# Nanobody edits at the surface of a bacterial histidine phosphatase family protein

The target is a bacterial protein of the histidine phosphatase family, possibly a single domain of it. The binding site consists mainly of loops, with some helical surface, and mixes charged and hydrophobic side chains.

Target sequence: MRSTMAPGGGSHRDACPPRKKRPPPRRRQSVLSVMDLFLIRHGQSQNNALPESQRVEDPGLTEIGHEQAKRLGEWISVLGLTKLVTSPFRRALQTTEPIRRATGLVPEVRTELHEQGGCYRGHTVENTVGRPGLTRAEIEQEFEGFGVADDIDGWWKSKPYEDFATARRRALELLQWTHKQFAETDERVAFVSHGDLMLLFLKHFHAETLDCPCNTSVTTVQIASGGGTQLTDFDRTEHLSPDLVTR

Starting nanobody (VHH): QVQLVETGGGLVQAGGSLRLSCAASGRTISSYTMAWFRQAPGTEREFVALINYKGLTLYADSVKGRFVISRDNDKNMAYLQMNSLKSEDTAIYYCGAARSRDLYEARDPDEYAYWGQGTQVTVSS

A model of the two together, with the target as the first chain:
């Protein structure tokens, strides 16, 4: 709900003494808050270009991935971010680092932002083996200035492969958490996450089927007071020249 | 629009091998699940193997251990290596591309928006 109020305005040529020009608090109208959520897919990782049989469980960014992340960090100042949240996967942490430097925000590492499937090794669904994921100590050593919860001690804990139904439920829990934390605010929050989780997250409120977004793309979601949730822009890559756009 | 063309079919003796190729054009396949299905005369199209965009694979029980699916996103290709072929493997083999990310749902041929025209594989005894 939006309203406008024109200040009552009389002018007198001779009668008004100087006054402080502070408008009074608005007593009769509400101001609706809108928070902006920016979903950012990590930069190109070494597994993005390899067959599953050659992939490692937690790869870092490629040279292209690092350049993408650097360009994103340079561009990020126009987003006006107030909070930065990242997946515990190395590729997401590496993508977040240039954003941290550009904004001065302390990134919060949250396990809920991890990719569908969890941390695993293997080539077929039946033969996957869960792996621990990075520990708090490993993250703190490589990524100075990140906020890591004490309970990250191998963030995946070698649990089995996470199927899509489970990841869809986790995406809903993340959406609910986002609403609880931010829906009544004007925060501008970035989540650095992964292609499949982002699509599962969006599917809870956006009916159109979407292709996987590009590496370091920015997808914008608005959440209004009262919980209305809307995808407003998908798969933005303005920070990348055409030769740096990868999927 | 994705266009798919299969090659590599033919006549082979039981116990032999063939490699099928699926060439894609129009768009990169990097974000798609790629799959092979097959159809013998008088039957419905049957799932053979799939590989999702992250490279995780799933096989029909009848081909597990004998067939290997792969993809090469740089060449925009998917492949099916078929070893230890049996007469019951005789069929037209189709390459498909789907946006579905759930591996088990992607065994359903209705999940596939794009198909090739097929290539015949005939296994003689």
């Amino acid at each position: 709900m939006r309203s406008t109020m024109a200040p009552g305005g009389g002018s007198h040529r001779d009668a008004c003494p100087p006054r402080k020009k502070r408008p009074p608090p608005r007593r009769r109208q509400s101001v609706l808050s809108v928070m902006d959520l920016f979903l950012i897919r990590h930069g190109q990782s070494q597994n993005n270009a390899l067959p599953e049989s050659q992939r490692v469980e937690d790869p870092g960014l490629t040279e292209i991935g690092h350049e993408q992340a650097k360009r994103l960090g340079e561009w990020i100042s126009v987003l006006g971010l107030t909070k930065l949240v990242t997946s515990p996967f190395r590729r997401a942490l590496q993508t977040t680092e240039p954003i941290r430097r550009a904004t001065g925000l302390v990134p919060e590492v949250r396990t809920e932002l991890h990719e569908q499937g969890g941390c695993y090794r293997g080539h077929t669904v039946e033969n996957t083996v869960g792996r621990p994921g990075l520990t708090r100590a490993e993250i703190e050593q490589e990524f100075e200035g990140f906020g890591v919860a004490d309970d990250i001690d191998g963030w995946w804990k070698s649990k089995p492969y996470e199927d899509f139904a489970t990841a869809r439920r986790r995406a809903l829990e993340l959406l609910q958490w986002t609403h609880k934390q931010f829906a009544e605010t004007d925060e501008r929050v970035a989540f650095v996450s992964h292609g499949d989780l982002m699509l599962l997250f969006l599917k809870h409120f956006h009916a159109e089927t979407l292709d996987c977004p590009c590496n370091t793309s920015v997808t914008t979601v608005q959440i209004a007071s009262g919980g209305g949730t809307q995808l407003t822009d998908f798969d933005r890559t303005e920070h990348l020249s055409p030769d740096l756009v990868t999927r | 629009q994705v266009q798919l063309v299969e090659t590599g079919g033919g006549l082979v003796q039981a116990g032999g091998s063939l490699r099928l190729s699926c060439a894609a054009s129009g768009r990169t396949i990097s974000s798609y699940t790629m799959a092979w299905f097959r159809q013998a005369p008088g039957t419905e199209r049957e799932f053979v193997a799939l590989i999702n965009y992250k490279g995780l694979t799933l096989y029909a029980d009848s081909v597990k251990g004998r067939f290997v699916i792969s993809r090469d996103n740089d060449k925009n290709m998917a492949y099916l290596q078929m070893n230890s072929l049996k007469s019951e493997d005789t069929a037209i083999y189709y390459c498909g591309a789907a946006r579905s990310r759930d591996l088990y749902e992607a065994r359903d041929p209705d999940e596939y928006a794009y198909w090739g025209q097929g290539t015949q594989v005939t296994v003689s005894s």

Residues are numbered sequentially along each chain, without an antibody numbering scheme. All structures and binding outcomes here are predictions, with no experimental measurements behind them. Each variant is made from, and compared with, the best design so far, called the reference. Edited positions always belong to the binder.

## The CDR3 arginines

The first variant is Arg99→Glu, in CDR3, where the arginine forms a salt bridge with target Asp211. Predicted affinity is compromised, and no reliable bound arrangement emerges. Placing a carboxylate near Asp211 plausibly turns attraction into repulsion.

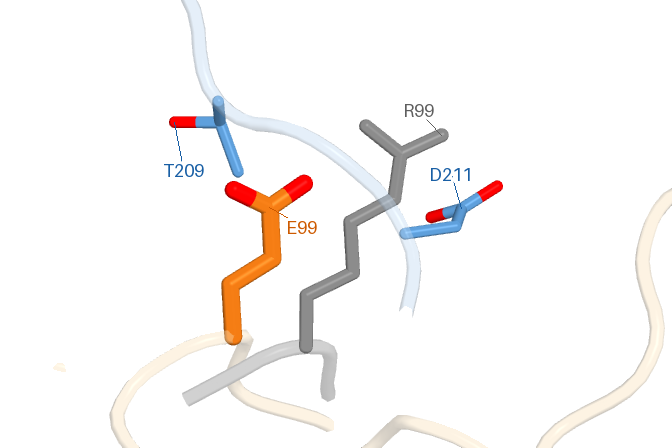
Arg99→Glu beside target Thr209 and Asp211, with the old side chain in gray, the new one in orange and target residues in blue. The close-ups each come from a single predicted structure, whose polar contacts are dashed; the text counts only contacts that most of the models share.

Arg99→Tyr replaces the same bridging residue with a neutral aromatic. With this edit, the computed verdict is impaired binding, and placement is again uncertain. Since tyrosine carries no repelling charge, loss of the salt bridge may be enough to explain both results.

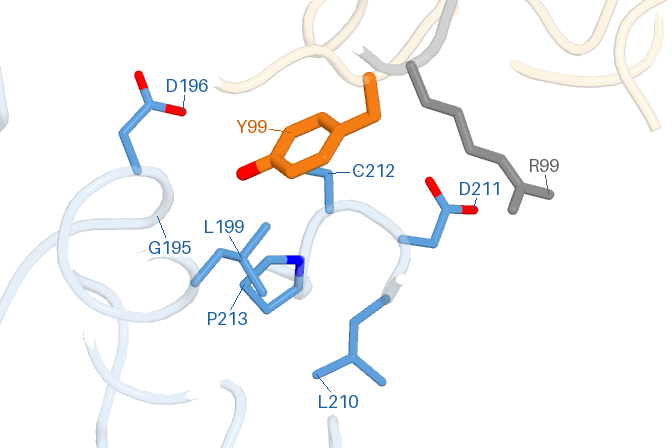
Arg99→Tyr with target Asp196, Leu199, Asp211 and neighboring residues.

Next comes Arg27→Tyr + Arg101→Ile. Arg27, in CDR1, has no persistent target contact, while Arg101 lies against target Phe164, Leu199 and Cys212 and pairs with Asp196. After these edits, the binder likely binds more loosely, and the complex cannot be modelled with confidence. Losing the Arg101 salt bridge is a plausible cause, although neither edit is tested alone.

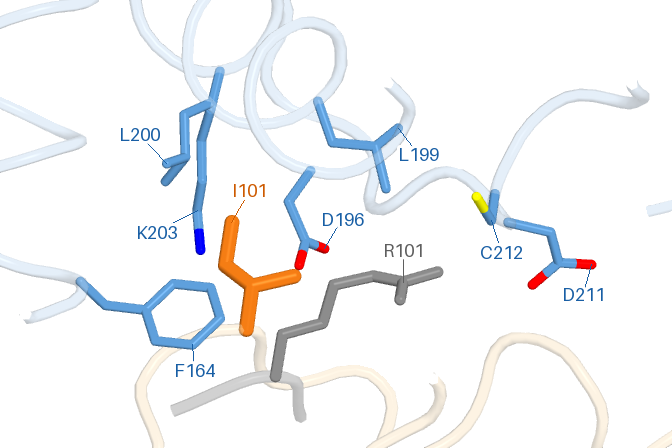
Arg101→Ile among target Phe164, Asp196, Leu199 and Cys212.

## The target loop around Val125

Thr57→Ile alters a CDR2 residue that hydrogen-bonds to the backbone of target His123. Swapped into the reference, it boosts predicted binding and is carried forward. Ile57 makes main-chain hydrogen bonds with His123 and Val125 and rests against His123 and Thr124. Its branched, nonpolar side chain probably supports an extended backbone while covering more of the target loop.

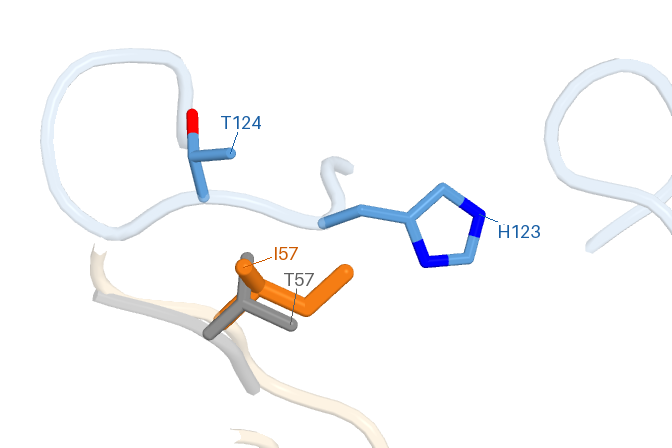
Thr57→Ile next to target His123 and Thr124.

Leu103→Pro changes a CDR3 residue in contact with target Val125. Predicted affinity improves, and this variant becomes the reference. Pro103 reaches Phe164 as well as Val125. The compact ring may fit well between these hydrophobic residues, and may also stiffen CDR3.

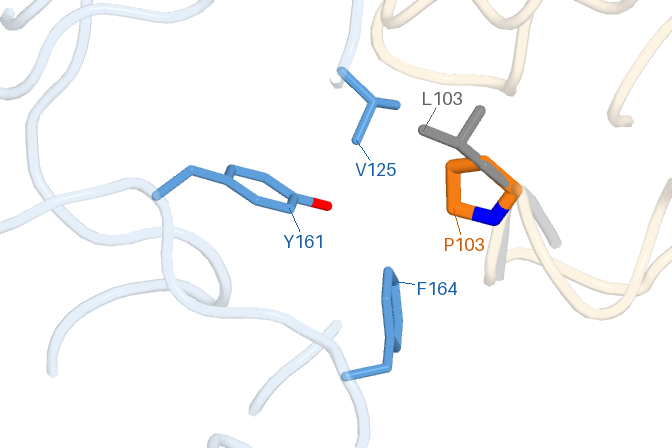
Leu103→Pro with target Val125, Tyr161 and Phe164.

## The CDR2 flank

Gly55→Leu adds a side chain where the binder only grazes target His123. The computed verdict is essentially no change, so the reference stands. Leu55 leans on target Arg55, a contact that seems to add little.

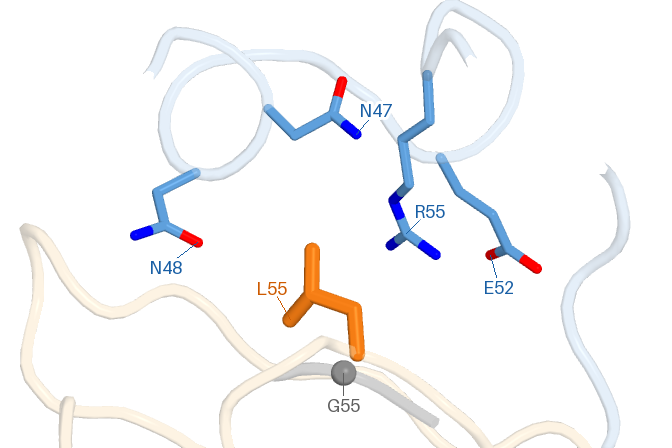
Gly55→Leu near target Asn47, Asn48, Glu52 and Arg55.

Ile51→Trp enlarges a CDR2 residue with no stable target contact. After this edit, the binder likely binds as before, and Ile51 is retained. Trp51 just brushes target Glu52. Binder Arg71 gains a salt bridge to Glu52 and binder Leu56 meets target Tyr120, but the Ile57 side chain leaves His123, so gains and losses may cancel.

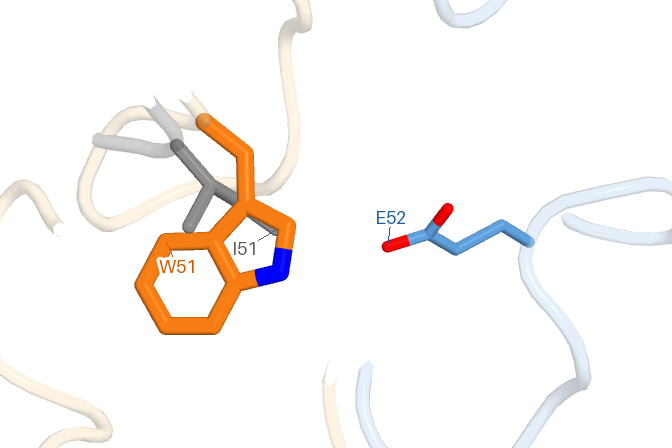
Ile51→Trp beside target Glu52.

## Contacts shared between CDR2 and CDR3

In Leu56→Lys + Arg99→Asn, the original leucine nestles against target His123, Val125 and Tyr161, and the arginine pairs with Asp211. Introduced into the reference, these edits severely impair predicted binding. Lys56 contacts target Tyr120, Val125 and Tyr161 and hydrogen-bonds to the Gly122 backbone. Asn99 finds no lasting partner, and Ile57 loses its side-chain contact with His123. A charge in a largely nonpolar patch and the missing salt bridge could both contribute.

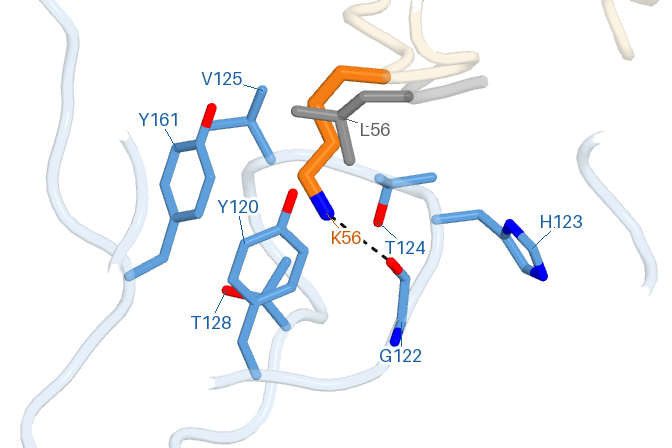
Leu56→Lys with target Tyr120, Gly122, His123, Val125 and Tyr161.

Asp102→Met + Pro103→Leu changes adjacent CDR3 residues that both touch target Phe164, with the proline also meeting Val125. Predicted affinity is heavily compromised, and the binder has no dependable placement. Reverting to Leu103 undoes an earlier gain, and methionine may further disturb the loop, but their shares of the loss are unknown.

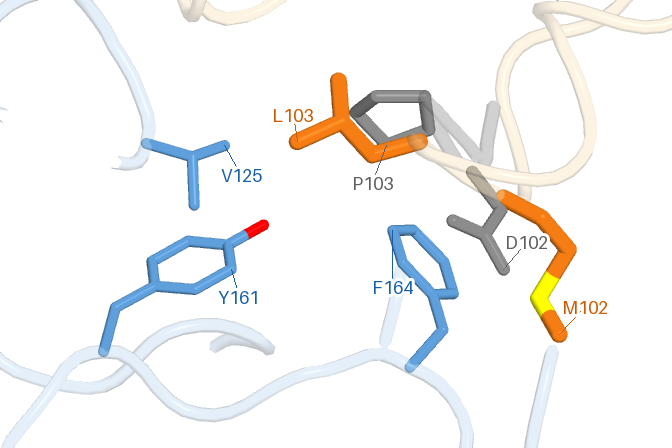
Asp102→Met + Pro103→Leu near target Val125, Tyr161 and Phe164.

Arg99→Lys + Asp102→Leu replaces the partner of target Asp211 and a residue lying against target Phe164. The computed verdict is marked impairment, again without a trustworthy complex. Lysine preserves the charge but may miss arginine's reach and geometry. Alternatively, Asp102 may help shape CDR3 in a way that hydrophobic replacements cannot.

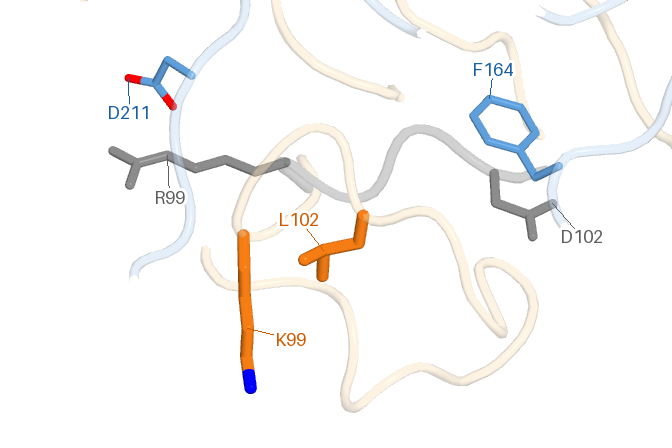
Arg99→Lys + Asp102→Leu with target Phe164 and Asp211, the variant laid onto the reference's pose.

Leu56→Gln puts a neutral, polar group in place of the leucine that touches target His123, Val125 and Tyr161. After this edit, the binder likely binds far more loosely, and the reference is kept. Gln56 still meets Val125 and hydrogen-bonds to Tyr161, but binder Lys54 loses its bond to the target Gln116 backbone, and Ile57 loses its hold on His123. New contacts, from binder Arg99 to target Thr209 and binder Glu105 to target Arg168, do not compensate. Leucine's hydrophobic fit appears to seat the surrounding CDR2 segment.

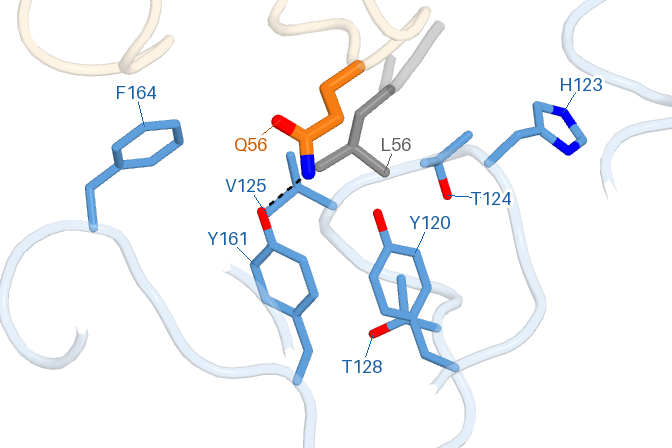
Leu56→Gln with target His123, Val125, Tyr161 and nearby residues.

## CDR1 and the CDR2 turn

Gly55→Asn offers a polar side chain at the glycine that skims target His123. Swapped into the reference, it leaves predicted binding about the same and is not adopted. Asn55 makes only glancing contact with target Asn48, Glu52, Arg55 and His123. Together with the leucine variant, this suggests a tolerant position that contributes little.

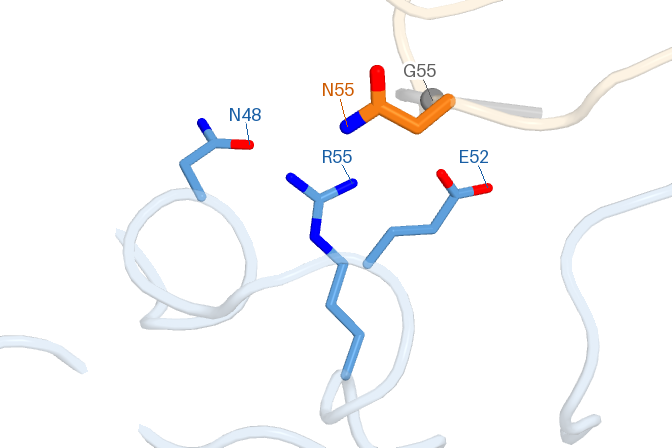
Gly55→Asn near target Asn48, Glu52 and Arg55.

Ser30→Ile changes a CDR1 residue in marginal contact with target Arg247. Predicted affinity is essentially unaltered, so Ser30 stays. Ile30 settles against Arg247, and binder Arg27 gains a salt bridge to target Asp211. These contacts do not explain the lack of benefit.

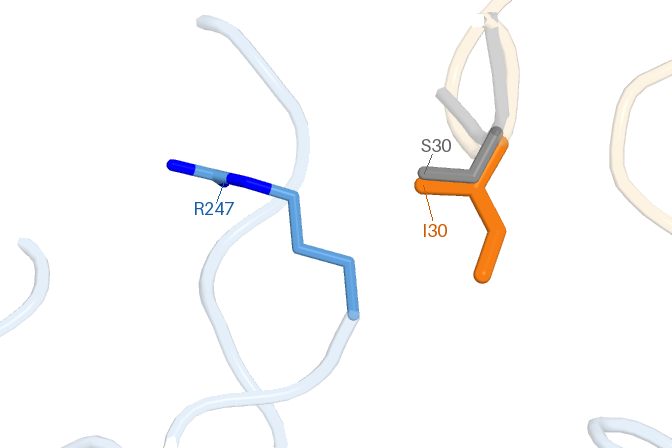
Ser30→Ile beside target Arg247.

In Lys54→Arg + Asp108→Gly, the CDR2 lysine hydrogen-bonds to target Gln116, including its backbone, and pairs with Asp196. Asp108, in CDR3, has no regular target contact. The computed verdict is improvement, and both edits are kept. Arg54 preserves the lysine's interactions, lies against target Glu115 and makes a backbone hydrogen bond with target Arg55, the latter contacts also being present with Lys54 in the starting design. Gly108 stays clear of the target, while binder Asp61 comes near the like-charged target Glu126. Arginine's broad guanidinium group may suit this acidic site, but an indirect effect of Gly108 cannot be excluded.

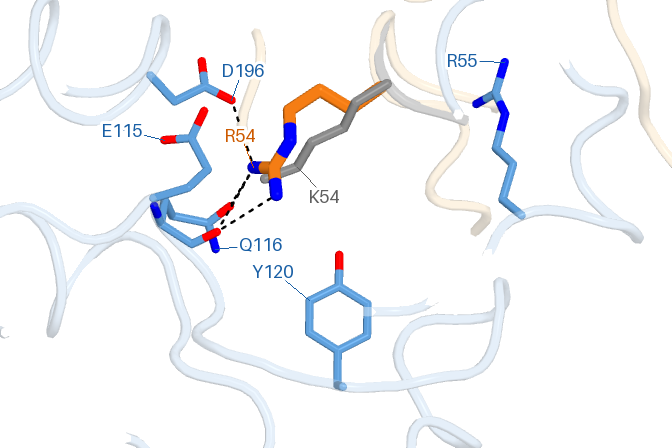
Lys54→Arg among target Arg55, Glu115, Gln116, Tyr120 and Asp196.

## The complete interface

The best design carries Lys54→Arg + Thr57→Ile + Leu103→Pro + Asp108→Gly. It is predicted to bind far better than the starting nanobody, with a confidently modelled interface.

Final sequence: QVQLVETGGGLVQAGGSLRLSCAASGRTISSYTMAWFRQAPGTEREFVALINYRGLILYADSVKGRFVISRDNDKNMAYLQMNSLKSEDTAIYYCGAARSRDPYEARGPDEYAYWGQGTQVTVSS

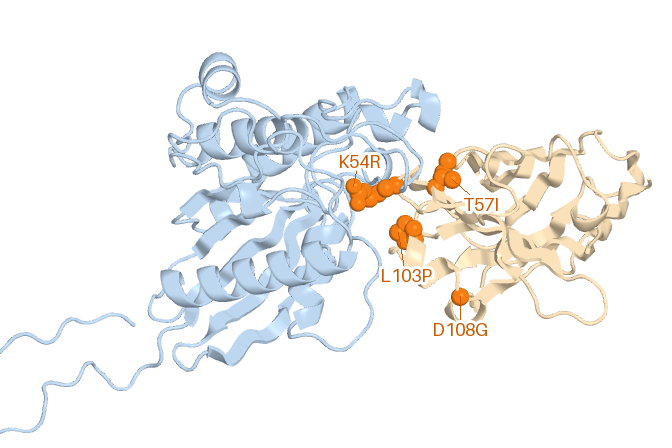
The final complex, with the target in pale blue, the binder in pale orange and side chains that differ from the start as orange spheres.

The predictions favor basic binder residues opposite the target's acids: Arg99 at Asp211, and Arg54 and Arg101 at Asp196. Binder Tyr53 also hydrogen-bonds to Asp196 and binder Lys64 pairs with target Glu126, though neither is varied.

Around target His123, Val125, Tyr161 and Phe164, they favor close nonpolar contact from binder Leu56, Ile57 and Pro103, accompanied by Tyr104, with main-chain pairing at position 57. The substitutions tried at binder positions 30, 51 and 55 make little predicted difference.

The predictions argue against a polar residue at binder position 56 and against removing the positive charge at 99. Replacing Arg101 or making Asp102 hydrophobic also looks unfavorable, although that evidence comes only from paired edits.